# Substitutions in an antibody Fv against ribosomal protein uL29

The starting design is an antibody Fv modeled against uL29, a protein of the bacterial large ribosomal subunit. All structures and binding effects here are computed, and none has been checked by experiment.

Target: MKKQVQKDIKALEALDAAELAKEIAKAEKELFLLSMKHRANELKQSHTLGLQKKYLAKLQMMKTRI

Starting design: VH: EVQLVESGGGLVQPGGSLRLSCAASGYTISGDFMHWVRQAPGKGLEWIGEIYIRYGKTNYADSVKGRFTISADTSKNTAYLQMNSLRAEDTAVYYCARFTIEDGDWYWGQGTLVTVSS VL: DIQMTQSPSSLSASVGDRVTITCRASQSILSALHWYQQKPGKAPKLLIKYADTLQSGVPSRFSGSRSGTDFTLTISSLQPEDFATYYCQQHYSRLVTFGQGTKVEIK

Backbone model:
């Protein structure tokens, strides 16, 4: 399975409700995998966990505007 | 192809011990989790424990804690479940299952039957 | 512990029917929910991973969805090979838990 690439705000604003729901699911999966790597002491760049949390929060905010 | 093959199941008396093996092929086990899951006859799936193989870090369900030990030998590409102080309620098919931390995928073995009976 | 409440415990259906199975988590698990099919004497087979992603090789009649802590497995048109027991699995917490299972029987 390929790693998720975060979309910038312009790309996110172009998503419809169904596309945004899929992006949220992908972001949640990536957050879970980062957390599992962190628990296993395999996360080399620990700040990426925080960045993914922020991305998911942004997606959830976008969802409330639809 | 990733394959997991459990072995070592059989008939054992209450209070006895048994060691199960989970032989992996198609990948090297060191960088992933290995889980053990059991299923009593006619019942649902019950998770019993995990090991992160690179560092040997384990977690167990309360139902088996103190009686069961999960380990691995990377030179043999094999994980183990040591079961001690066996009880009738431990009778089940035991599965090993790999969880990959890079992709979040699950791979299951075919199971081995353990029967605990007088 | 995170409990997974799966419903119904069993159902009877005919070939061609639309079948819906539900799991509810006792707390948020994000999308860390998987669906399995199991036939007698066989290991569980992964159908849907992370709530809505179809496992490779699984027919498109299977789908998954999520609304909050409610998760649904749908079979759009039941086939003879779909008569089996279905389980949900959460892997959000360190303690993995499964639903109690749903047996889908031929009517």

Numbering is sequential along each chain, and antibody residues are marked heavy or light. The Fv sits across a target helix and the loop that follows it. At one end, light L30, S31 and R66 surround target E28. In the middle, light Y50, light H91 and heavy F99 meet target F32, while heavy F33 and F99 cover target M36. Further along, heavy I101 and E102 reach target K37, and heavy Y52, R54 and Y55 face the target loop at N41 and E42.

1. Heavy R54F lowers predicted affinity relative to the starting design. The arginine, in CDR-H2, lies against target E42 and forms a salt bridge with it. Phenylalanine cannot be placed reliably, but it has no charge to pair with the glutamate, which probably accounts for the loss.

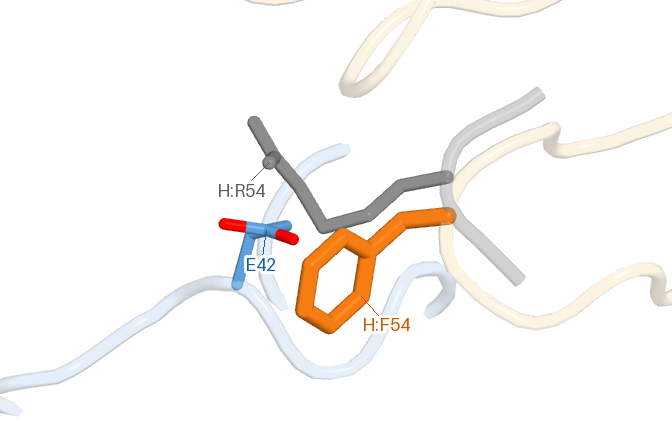
Heavy R54F beside target E42, with the old side chain in gray, the new one in orange and target residues in blue. In every panel, a dashed line is a polar contact in that particular model; the text goes by what most predictions agree on, which may be fewer bonds.

2. Heavy Y55R with light S31F scores below the starting design. The tyrosine, in CDR-H2, rests on target N41, and the serine, in CDR-L1, donates a hydrogen bond to target E28. Neither replacement has a dependable modeled position, and this variant cannot separate their effects.

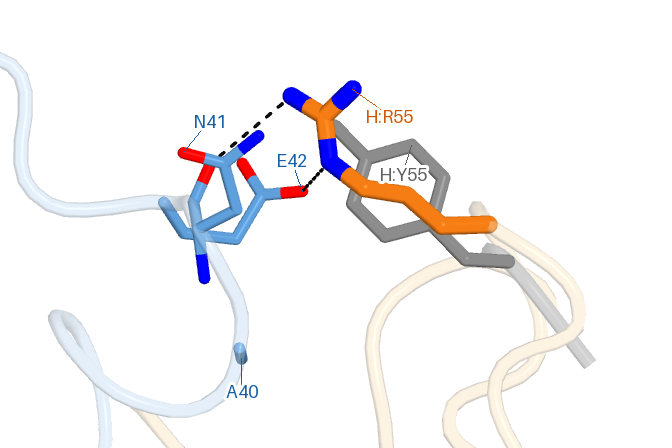
Heavy Y55R with target A40, N41 and E42.

3. Light L30M leaves predicted affinity about level, so leucine stays. Both side chains lie against target E28 from CDR-L1. Their similar size and nonpolar character seem to let either do the job.

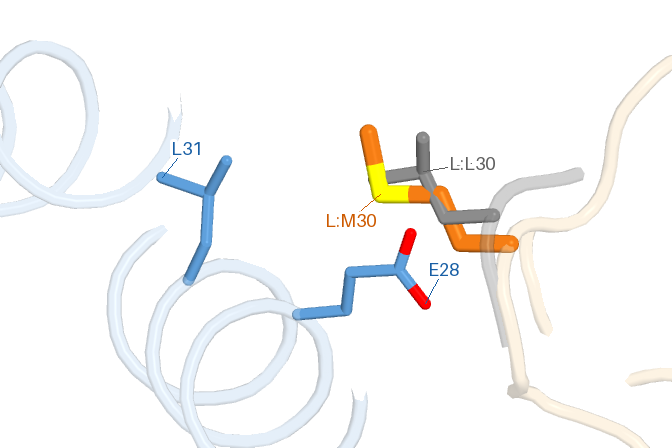
Light L30M with target E28 and L31.

4. Heavy Y55Q with light L30K is computed to be unfavorable. The original residues touch target N41 and E28 respectively, and where the new ones settle is uncertain. Lysine near a glutamate might look attractive, but flexible polar side chains may replace the original packing poorly. Either substitution could be responsible.

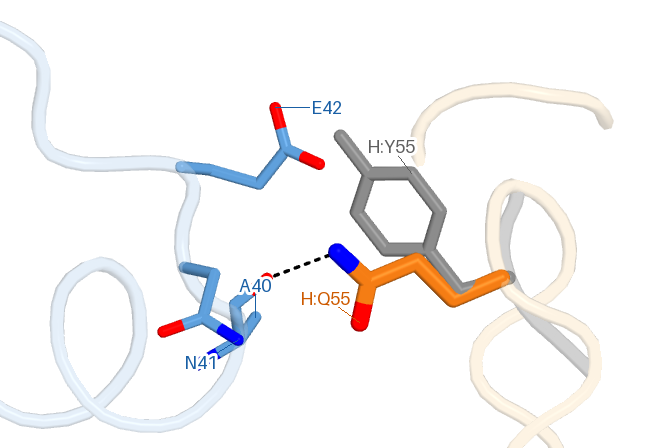
Heavy Y55Q with target A40, N41 and E42.

5. With light S31W, predicted affinity falls. A small serine, hydrogen-bonded to target E28, gives way to the largest side chain, whose placement is unresolved. A rigid double ring may be hard to fit so close to the helix.

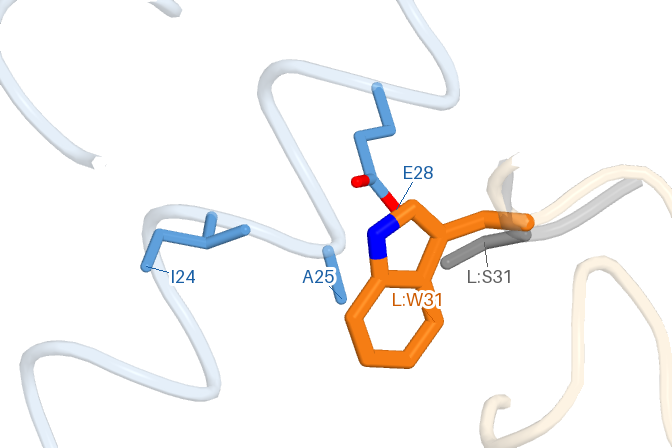
Light S31W laid onto the earlier design's pose, with target I24, A25 and E28.

6. Heavy I101L scores above the starting design and becomes the best design so far. Isoleucine at this CDR-H3 position contacts target K37 and E42. Leucine keeps both and also reaches target M36. The two residues are isomers, so the gain likely comes from shape: branching one carbon further from the backbone appears to bring nonpolar surface up to the methionine.

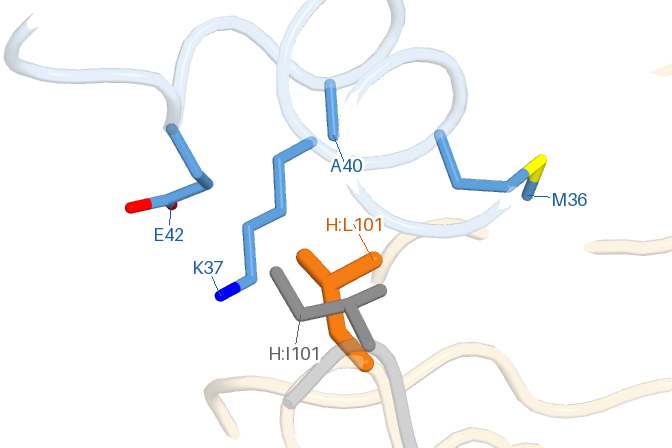
Heavy I101L with target M36, K37, A40 and E42.

7. Heavy L101Y makes predicted affinity fall sharply. Leucine nestles among target M36, K37 and E42, whereas tyrosine finds no well-defined position. The site probably suits a compact aliphatic group better than a long, flat ring with a polar tip, and leucine is retained.

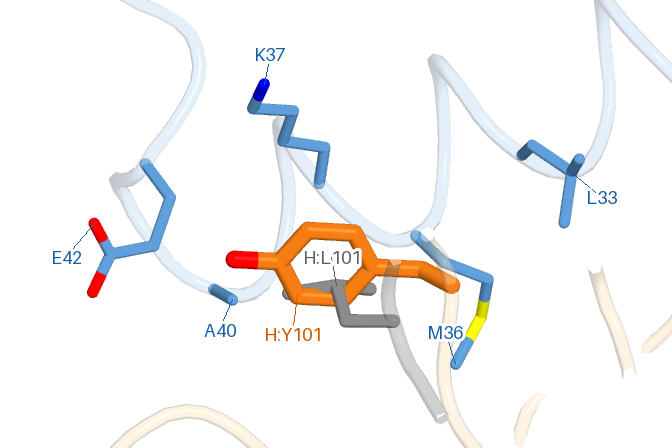
Heavy L101Y with target L33, M36, K37, A40 and E42.

8. Light S31F scores far below the best design so far. In that design, the serine lies against target E28 and makes both side-chain and backbone hydrogen bonds with it. The contacts of phenylalanine are uncertain. Taken with the tryptophan result, this suggests that aromatic bulk fits poorly here, and it may also have contributed to the loss in variant 2.

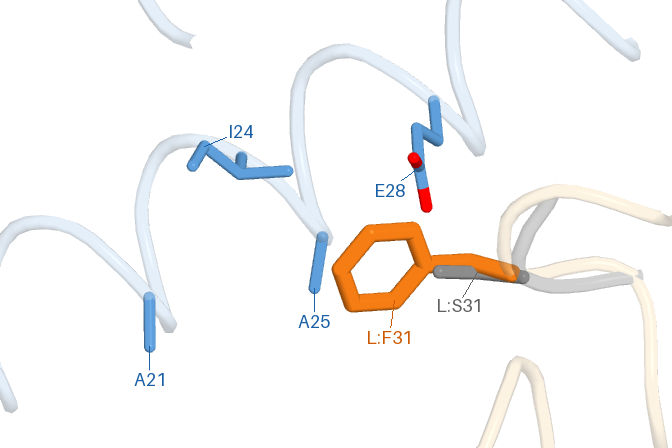
Light S31F laid onto the earlier design's pose, with target A21, I24, A25 and E28.

9. Heavy L101I with light L30S reduces predicted affinity. The first substitution undoes variant 6, removing the leucine that reaches target M36. The second shortens a side chain that rests on target E28. Neither new residue is placed with confidence. The reversal plausibly explains some of the loss, but the serine's share is unknown.

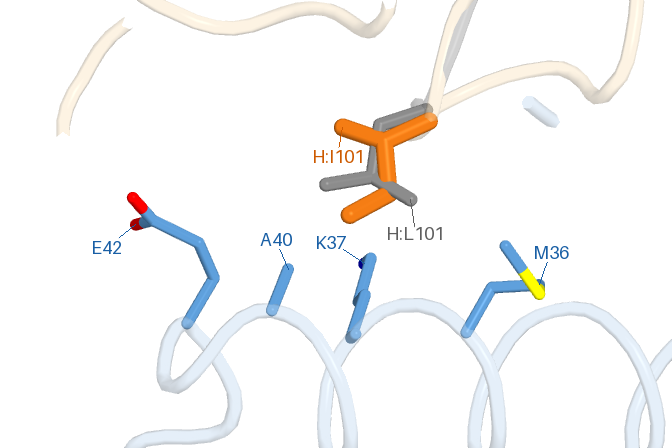
Heavy L101I with target M36, K37, A40 and E42.

10. With light A32V, predicted affinity rises sharply, and the substitution is carried forward alongside heavy I101L. Alanine in this CDR-L1 position only grazes target F32, while valine sits firmly against the ring. Its two extra methyl groups probably fill a hydrophobic gap. The gain comes even though heavy F33 loses contact with target A40, and heavy D103 with target M1.

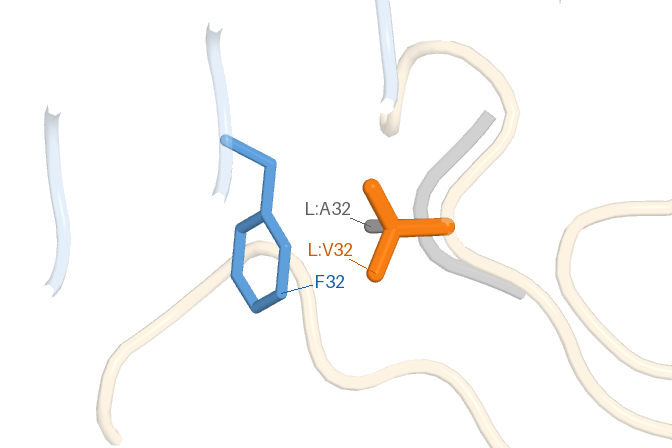
Light A32V with target F32.

11. Light V32K is computed to be strongly unfavorable. It removes the valine that meets target F32, and the model gives no reliable position for lysine. A long, charged side chain is likely a poor match for this nonpolar spot, since burying a charge means stripping away its water.

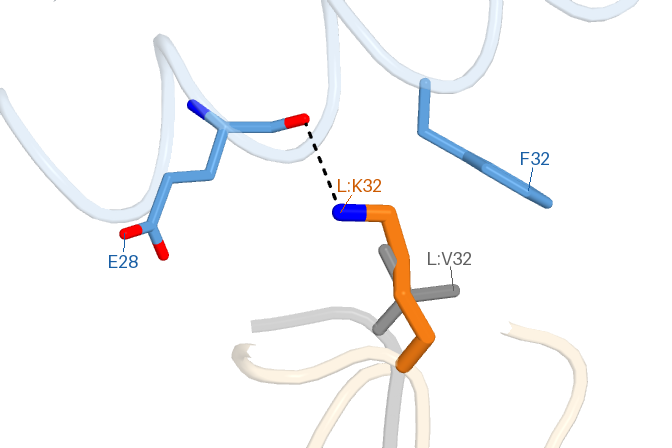
Light V32K with target E28 and F32.

12. Heavy F99L scores about level with the best design so far and is not adopted. Phenylalanine in CDR-H3 spans target F32 and M36, whereas leucine keeps only the methionine contact. An aromatic ring therefore seems dispensable here, perhaps because the light chain already covers target F32.

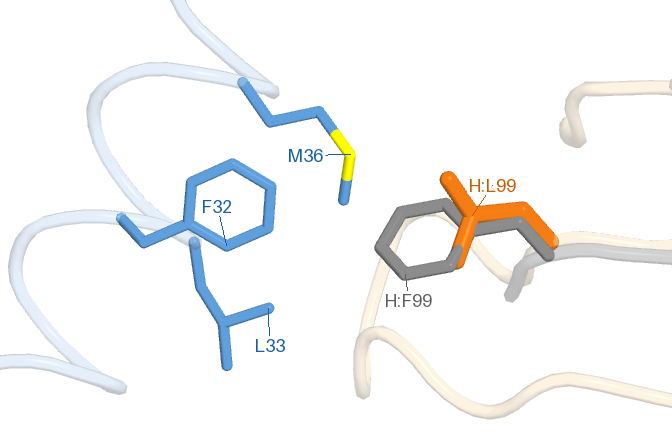
Heavy F99L with target F32, L33 and M36.

13. Light Y50E brings a large fall in predicted affinity. The CDR-L2 tyrosine lies across target K29 and F32. Glutamate still touches the lysine, though without a salt bridge, and loses the phenylalanine. Trading ring packing for a charge beside a hydrophobic patch is the likely cost. Contacts gained by heavy F33 with target A40 and heavy Y55 with target N41 do not make up for it.

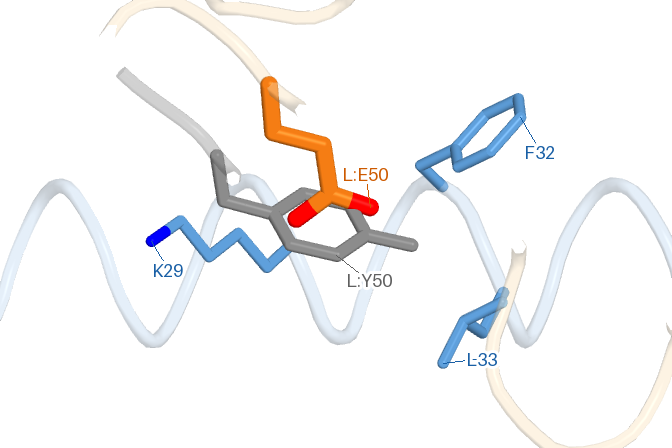
Light Y50E with target K29, F32 and L33.

14. Heavy E102Q is computed to be roughly neutral, so glutamate stays. Its salt bridge from CDR-H3 to target K37 disappears, and glutamine only brushes target M1, L33 and K37. This charge pair apparently adds little, as can happen when water competes well for both partners.

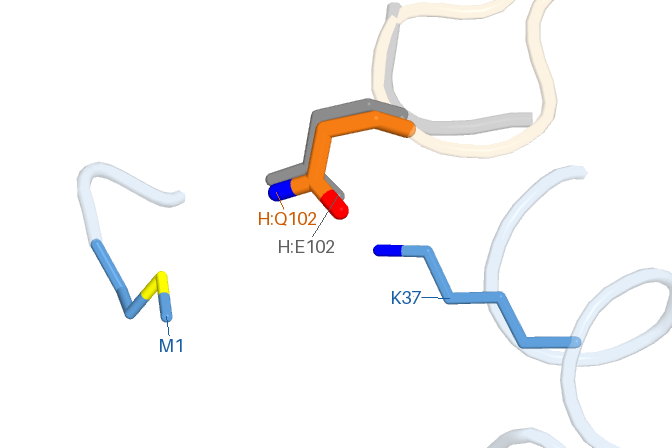
Heavy E102Q with target M1 and K37.

15. Heavy G104A scores far below the best design so far. Glycine in CDR-H3 scarcely reaches target L33, and alanine makes fuller contact. Heavy F33, heavy Y55 and light H91 also gain contacts with target A40, N41 and M36 respectively. The salt bridge from heavy E102 to target K37 is lost, but variant 14 tolerates that, so the contacts do not explain the result. The loop may need a backbone shape that glycine adopts more easily.

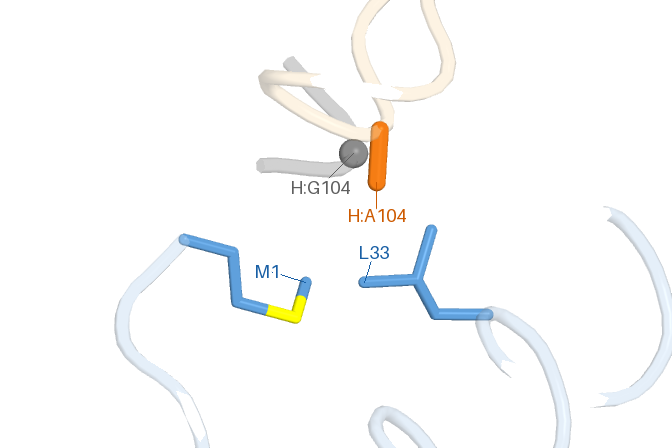
Heavy G104A with target M1 and L33.

16. Light S31I with light H91N raises predicted affinity, and both are carried forward. Isoleucine gives up serine's side-chain hydrogen bond to target E28, but keeps the backbone bond and the packing there and extends to target K29. In CDR-L3, asparagine only skims target F32, which histidine contacts more fully. Added packing against the lysine's hydrocarbon stem is a plausible benefit, though neither substitution is tested alone.

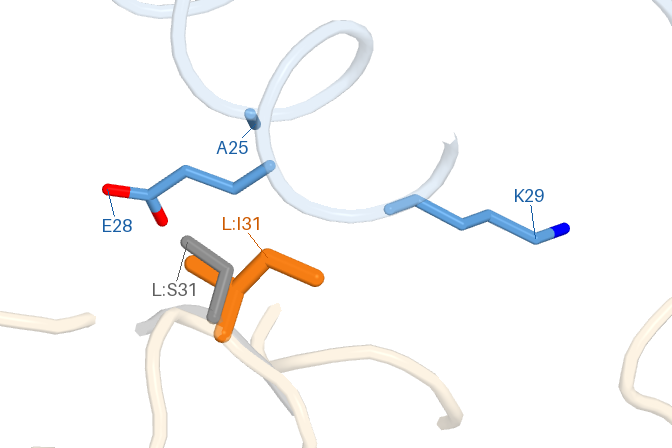
Light S31I with target A25, E28 and K29.

17. Light R94K leaves predicted affinity essentially unchanged and is not kept. The CDR-L3 arginine rests on target R39, bringing two positive charges close together. Lysine keeps the contact without that close approach, while target R39 gains packing from heavy F33 and a salt bridge with heavy E50. These changes look helpful, so the contacts leave the level result unexplained.

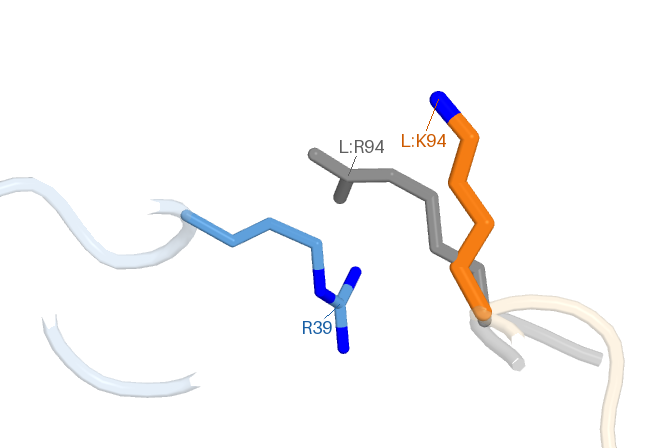
Light R94K with target R39.

18. Heavy F99I scores about the same as the best design so far, and phenylalanine stays. Like leucine, isoleucine holds target M36 and lets go of target F32. Elsewhere, heavy F33 and E50 engage target R39, heavy L101 reaches target A40, and heavy E102 loses its salt bridge to target K37. A hydrophobic contact with the methionine again seems sufficient.

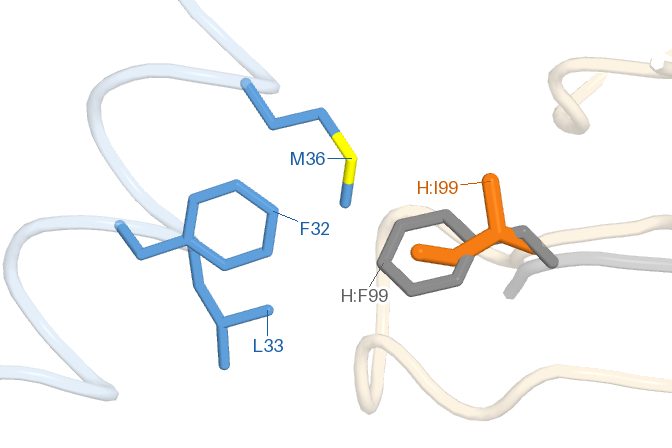
Heavy F99I with target F32, L33 and M36.

The best design overall is variant 16, which carries heavy I101L and light S31I, A32V and H91N. It scores far above the starting design, and its interface is predicted with confidence.

Final design: VH: EVQLVESGGGLVQPGGSLRLSCAASGYTISGDFMHWVRQAPGKGLEWIGEIYIRYGKTNYADSVKGRFTISADTSKNTAYLQMNSLRAEDTAVYYCARFTLEDGDWYWGQGTLVTVSS VL: DIQMTQSPSSLSASVGDRVTITCRASQSILIVLHWYQQKPGKAPKLLIKYADTLQSGVPSRFSGSRSGTDFTLTISSLQPEDFATYYCQQNYSRLVTFGQGTKVEIK

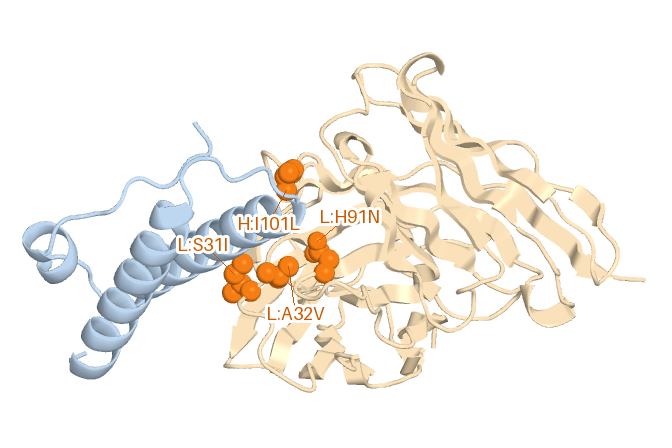
The final complex, with the target in pale blue, the binder in pale orange and side chains that differ from the start as orange spheres.

Against this target, the predictions favor closely fitted nonpolar contact with target F32 and M36. The clearest preferences are valine at light 32 and leucine at heavy 101, with tyrosine at light 50 covering target K29 and F32. Heavy 99 is more forgiving, accepting phenylalanine, leucine or isoleucine.

At the acidic ends of the site, they favor keeping heavy R54 opposite target E42. Heavy Y52 also bonds to that glutamate, and light R66 to target E28, though neither is varied. Light 30 accepts leucine or methionine, and isoleucine at light 31 is favored when paired with asparagine at light 91. The charge on heavy 102 appears optional.

The choices computed to be costly are aromatic rings at light 31, tyrosine at heavy 101, phenylalanine at heavy 54, lysine at light 32 and glutamate at light 50. Heavy 104 is best left as glycine, since even one added methyl group sharply lowers predicted affinity.